User: The target is a PepSY domain-containing protein from Alphaproteobacteria.

Target sequence: MVLVLLSLPPARAQQAEVKEAAQSFNCKPTKLEVMKQVTGRMPETLYKVSCATPKDAFVLVQCRNRTCTVIR

Starting nanobody, numbered sequentially along the chain: DVQLVESGGGLVQPGGSLRLSCAASGFTISPYIMSWFRQAPGKEREFIGAITSDGRTTYYAVSEKGRFTISRDNSKNTLYLQMNSLRPEDTAVYYCAAIRVTRDSDGPSPTVYWGQGTLVTVSS

Computed backbone of the complex, before any changes:
């Protein structure tokens, strides 16, 4: 089990981190959408995370250098 | 009595420019992330970009390719979208959104306010 997690693609691990970041701001995530993706030496992905609660809410999460933060 | 009202939409020729405004009433935008979205008929609402509460950082969707600039003026309680080099594909209803997020164990869930939209038509 642990070895399988170490072989997972970075995008799957990053999505888990994005969901956790959203949850720390009281957003129960339902959908992750990539809003911006920059590759290269300084990769960056911006996610919109839709929330089940509150209804019609979302948060924006930036992932840069494998660190994901909710934009404030 | 919280309201976001977009304005500045209209008919513009391809290659033209247009500046949209989003004025808030009933609350102040200063602690909010402000964002622009658009929705063409029959399509999903599309993210354009966002600007942080302090105005120091902007984020743009890749699809706009540097043609759009987001700015805010907290003293006027207003968000702006400058659109240049407009194309027929930019025809849509444009919406602003205000998003407040707090990390607070006692605080409420994220608060999002949406505007009602302003129509932009890009046509010869």
């Amino acid at each position: 089990m642990v070895l399988v997690l170490l072989s997972l693609p970075p995008a799957r691990a990053q999505q888990a981190e994005v969901k956790e970041a959203a949850q720390s701001f009281n957003c129960k995530p339902t959908k992750l959408e990539v809003m911006k993706q920059v590759t290269g030496r300084m990769p960056e992905t911006l996610y919109k995370v839709s929330c089940a609660t509150p209804k019609d809410a979302f948060v924006l999460v930036q992932c840069r250098n494998r660190t994901c933060t909710v934009i404030r | 009595d919280v309201q976001l009202v977009e304005s500045g939409g209209g008919l513009v020729q391809p290659g033209g420019s247009l500046r949209l405004s989003c004025a808030a009433s009933g609350f102040t935008i200063s602690p909010y992330i402000m964002s622009w979205f658009r929705q063409a008929p029959g399509k999903e609402r599309e993210f354009i970009g966002a600007i942080t509460s302090d105005g120091r950082t902007t984020y743009y969707a890749v699809s706009e390719k540097g043609r759009f600039t987001i700015s805010r003026d907290n003293s006027k309680n207003t968000l702006y979208l400058q659109m240049n080099s407009l194309r027929p594909e930019d025809t849509a209803v444009y919406y602003c959104a205000a998003i407040r997020v707090t990390r607070d164990s006692d605080g409420p869930s994220p608060t999002v306010y949406w505007g009602q939209g302003t129509l932009v038509t890009v046509s010869s």

Model: Every structure and binding outcome here is predicted rather than measured.

User: True or false: V101I, R103N and P108A in the nanobody change binding very little.

Model: False; predicted binding deteriorates. In the starting CDR3, V101 rests against the target's F25 and V70, while R103 meets F25 and hydrogen-bonds to target S24. Binder P108 has no stable partner. The mutant cannot be placed reliably, so the cause is uncertain. The start remains the template, the best design so far.

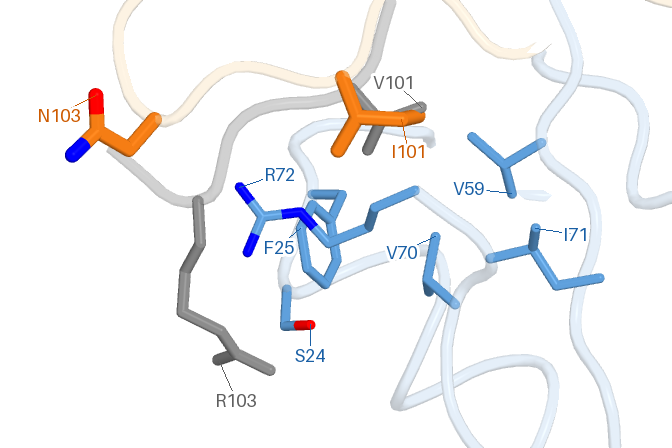
V101I and R103N overlaid on the template's pose, with old side chains gray, new ones orange, and target residues including S24, F25 and V70 blue. Throughout, dashed lines are the polar contacts of just the one model drawn; the text goes by what most predictions agree on, which may be fewer bonds.

User: Would V101F and T102Q make the binder better?

Model: Probably not; predicted binding looks unchanged. The phenylalanine keeps valine's partners and adds the target's V59 and R72, while Q102 loses threonine's faint contacts. Binder R103 also leaves target F25, so gains and losses may cancel. The template stays.

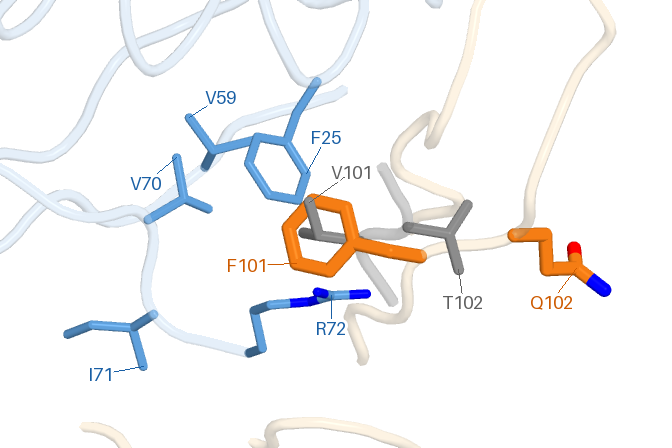
V101F and T102Q near target F25, V59, V70 and R72.

User: With I33V, R103D and D104S, would the binder hold on more firmly?

Model: No, less firmly, by prediction. In CDR1, I33 lies against the target's I71 and R72, and in CDR3, D104 grazes target N26. No dependable pose emerges, though a short, acidic D103 may be unable to replace arginine against target S24 and F25.

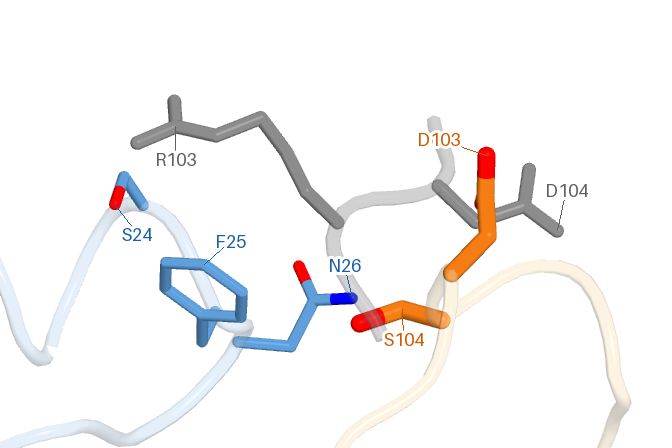
R103D and D104S overlaid on the template's pose, beside target S24, F25 and N26.

User: What do I33V and I99A do to binding?

Model: They greatly weaken predicted binding. In CDR3, I99 normally sits against target F58, and alanine would remove much of that hydrophobic cover. This is an inference, since position 33 shrinks too and the mutant's placement is uncertain.

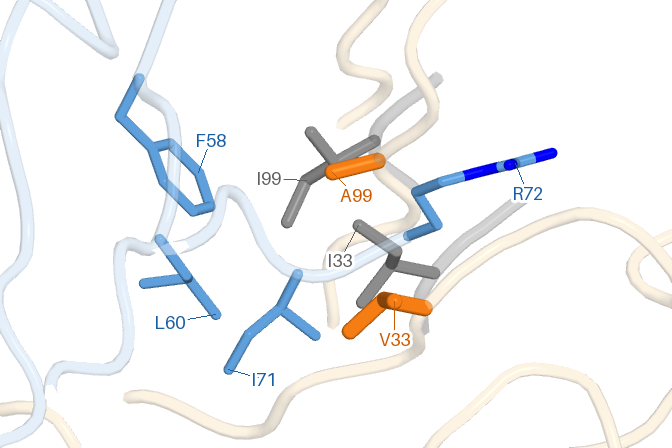
I33V and I99A with target F58, L60, I71 and R72.

User: Would S53Q, I99F and P108L leave the design binding any differently from the template?

Model: Yes, more weakly in the prediction. Position 53 in CDR2 still only brushes target R72. F99 keeps target F58 and adds V59, and L108 reaches target F25 and N26. However, binder V101 loses target V70 and binder R103 loses F25, suggesting that the added bulk unseats CDR3.

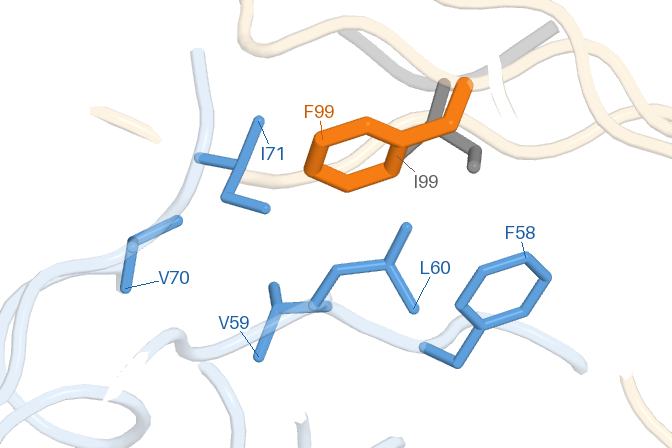
I99F beside target F58, V59 and L60.

User: Do A50R, T102V and R103Y make this a better or a worse binder?

Model: A much worse binder, as modelled. A50 in CDR2 skims target L60, and binder T102 skims target F25 and R72. Arginine may put a bulky charge beside that leucine, while tyrosine may lose R103's bond to target S24. There is no trustworthy pose to confirm either idea.

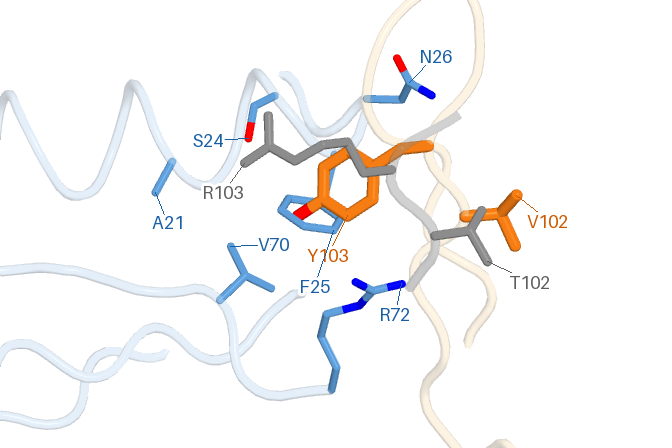
R103Y and T102V overlaid on the template's pose, near target S24, F25 and R72.

User: True or false: I33F and A50L change binding very little.

Model: False; computed binding deteriorates. F33 retains the target's I71 and R72, and L50 makes fuller contact with target L60. Yet CDR3's V101 and R103 lose target V70 and F25 respectively. Filling space here may disturb packing elsewhere, despite new hydrogen bonds to target N26.

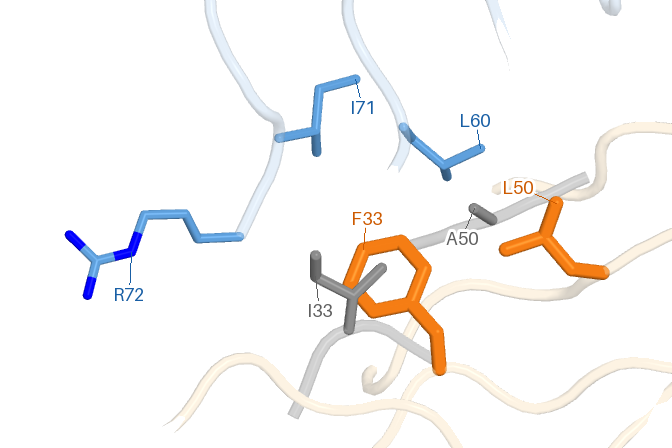
I33F and A50L with target L60, I71 and R72.

User: Would I33W and Y59I make the binder better?

Model: Probably not; the prediction looks worse. Y59 in CDR2 spans the target's L46, Q62 and I71. Isoleucine may lack that reach, and tryptophan may crowd target I71 and R72, but the new contacts are unresolved.

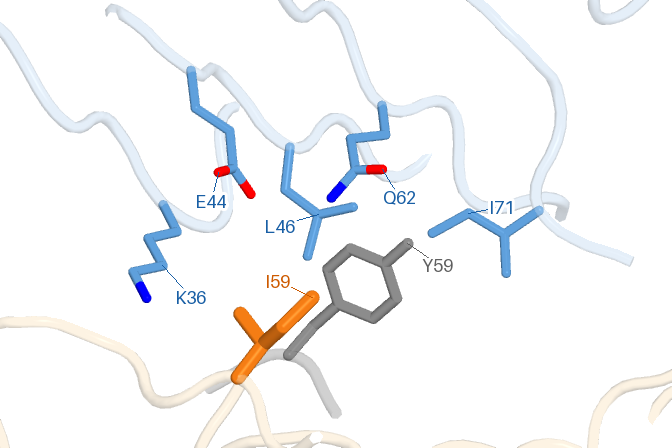
Y59I near target L46, Q62 and I71.

User: Would the binder grip more firmly with Y59R and P108Y?

Model: No, it is predicted to grip far less firmly. A flexible, charged chain probably suits target L46 and I71 less well than tyrosine's ring, and losing proline may loosen CDR3. The mutant has no convincing pose, and neither mutation can be singled out.

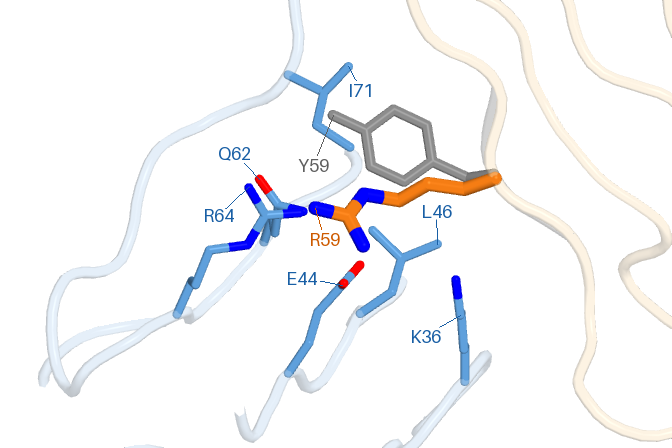
Y59R overlaid on the template's pose, near target L46, Q62, R64 and I71.

User: What do S53W and V112S do to binding?

Model: They strengthen predicted binding. Tryptophan lies against target R72, which serine hardly reaches. In CDR3, S112 trades valine's contact with target A57 for packing against F58 and a hydrogen bond to its backbone. Either could help, and both enter the template.

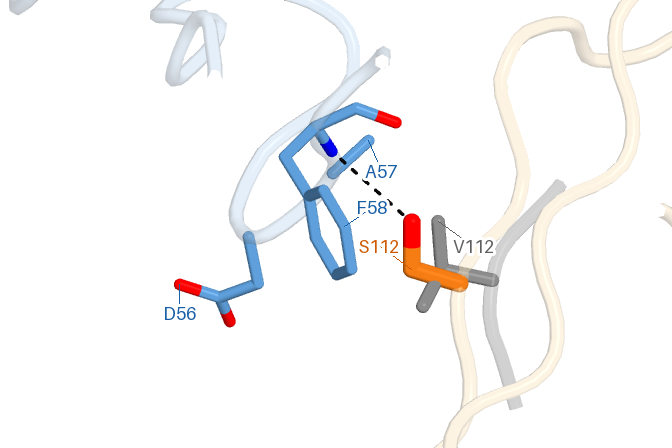
V112S beside target D56, A57 and F58.

User: Would I99Y, T102D and R103W bind any differently from this template?

Model: Yes, far more weakly, as computed. Y99 keeps target F58 and adds contacts, including hydrogen bonds to the backbone of L60 and I71. But W103 loses target F25, D102 has no lasting partner, and binder V101 leaves target V59 and V70. The new bonds apparently cannot repay the lost hydrophobic packing.

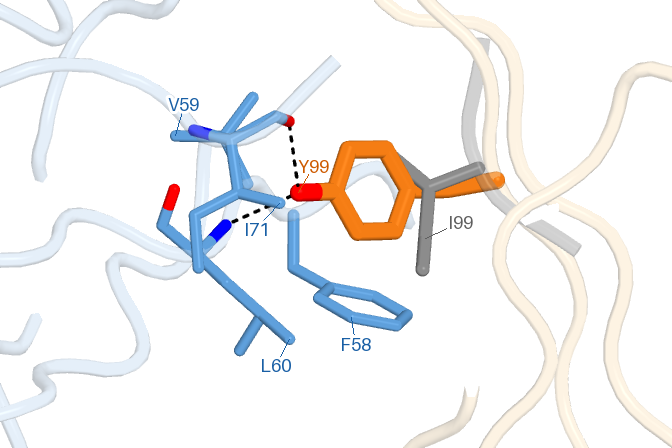
I99Y with target F58, V59, L60 and I71.

User: Is the binder better or worse with I33V, D104G and S109P?

Model: Better, by prediction. V33 keeps the target's I71 and R72. G104 retains a hydrogen bond to target N26 and adds a backbone-to-backbone bond with S24, while P109 settles against target P54, which serine only grazes. The backbones of binder T102, G107 and P108 also gain bonds to N26. Glycine's freedom and proline's rigidity may together fit the loop to the target. All three mutations join the template.

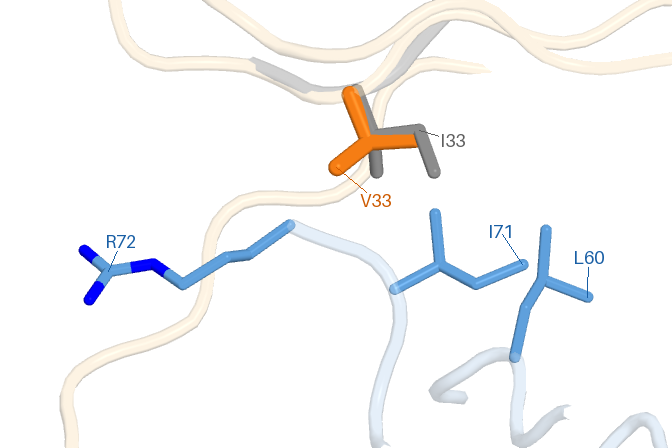
I33V near target L60, I71 and R72.

User: True or false: P108G and S112V make very little difference to binding.

Model: False; modelled binding deteriorates sharply. G108 keeps the backbone bond to target N26, but binder T102 loses its own, and binder P110 leaves target C51. V112 gains target A57 while giving up serine's bond, which in this template goes to the backbone of target D56. Glycine may slacken the loop, though its effect is not isolated.

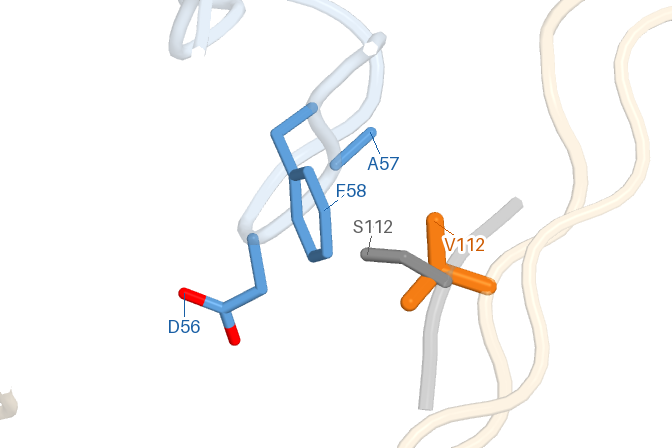
S112V beside target D56, A57 and F58.

User: Would T52I and P110D improve the binder?

Model: Probably not; it looks far worse in the prediction. Position 52 in CDR2 stays peripheral. P110 nestles against the target's C27, C51 and V59, whereas aspartate merely brushes P54 and A57, and nearby hydrogen bonds disappear. That nonpolar patch probably disfavors a charge.

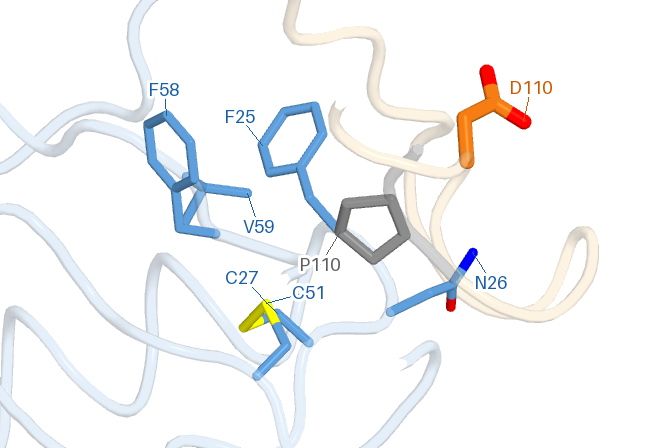
P110D near target C27, C51 and V59.

User: With W53S and S112V, would the binder hold on more firmly?

Model: Yes, more firmly, as predicted. S53 loses tryptophan's packing and backbone bond with target R72. V112 loses the bond to target D56, keeps F58 and adds A57. These contacts do not readily explain the gain. Both starting residues return to the template, so their value seems to depend on the surrounding sequence.

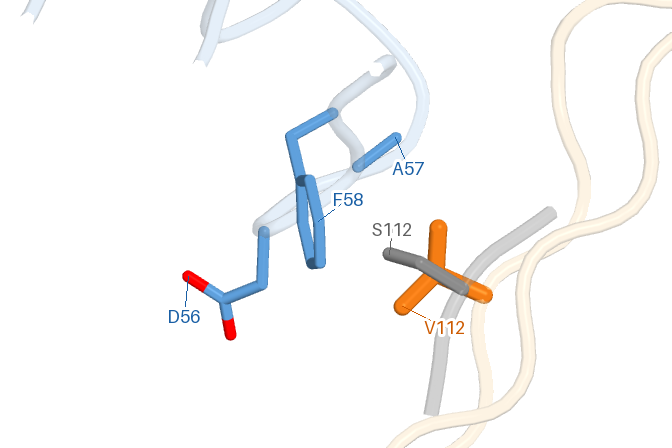
S112V with target D56, A57 and F58.

User: What do V101F and G104T do to binding?

Model: They weaken predicted binding greatly. T104 adds hydrogen bonds to the backbone of target Q23 and N26, but F101 lacks valine's contact with target R72. Binder P110 also loses target C51 and V59, and binder V33 loses I71. The larger side chains may push the loop out of place.

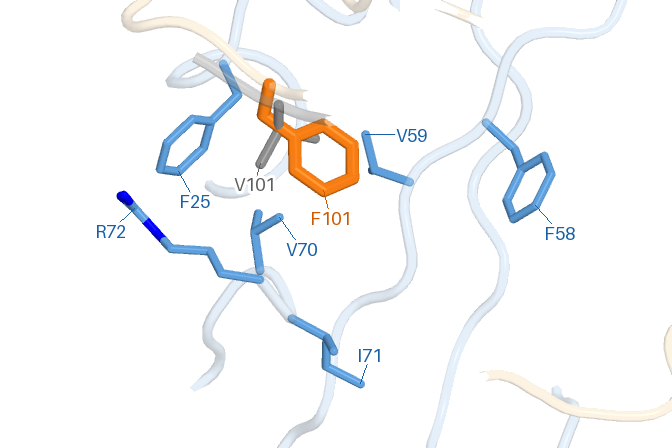
V101F near target F25, V59, V70 and R72.

User: Which design ranks best overall?

Model: The one differing from the start by I33V, D104G and S109P. It has far better predicted binding than the start and a confidently modelled interface.

Its sequence: DVQLVESGGGLVQPGGSLRLSCAASGFTISPYVMSWFRQAPGKEREFIGAITSDGRTTYYAVSEKGRFTISRDNSKNTLYLQMNSLRPEDTAVYYCAAIRVTRGSDGPPPTVYWGQGTLVTVSS

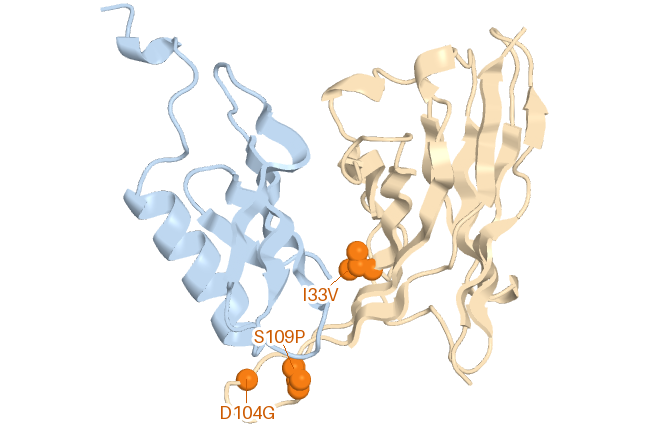
The whole final complex, target pale blue and binder pale orange, with the side chains of I33V, D104G and S109P as orange spheres.

User: What does this target want from a binder?

Model: The predictions favor compact hydrophobic side chains: V33 against target I71 and R72, V101 against target F25, V59 and V70, and I99 and V112 around target F58. Aromatics complete the surface, with framework F37 and W114 on target F58, framework F47 on target M35 and L46, and binder Y59 on target Q62 and I71.

In CDR3, they favor R103 against target F25, plus glycine at 104 and prolines at 108 to 110. This loop offers backbone hydrogen bonds to the target's S24 and N26 and nonpolar rings to its P54, C27, C51 and V59.

They lean against a charge at 110, bulk at 33 or 50, and replacing Y59, I99, R103 or P108, although all these mutations come in combinations. Extra contacts tend not to improve predicted binding when they cost existing hydrophobic packing.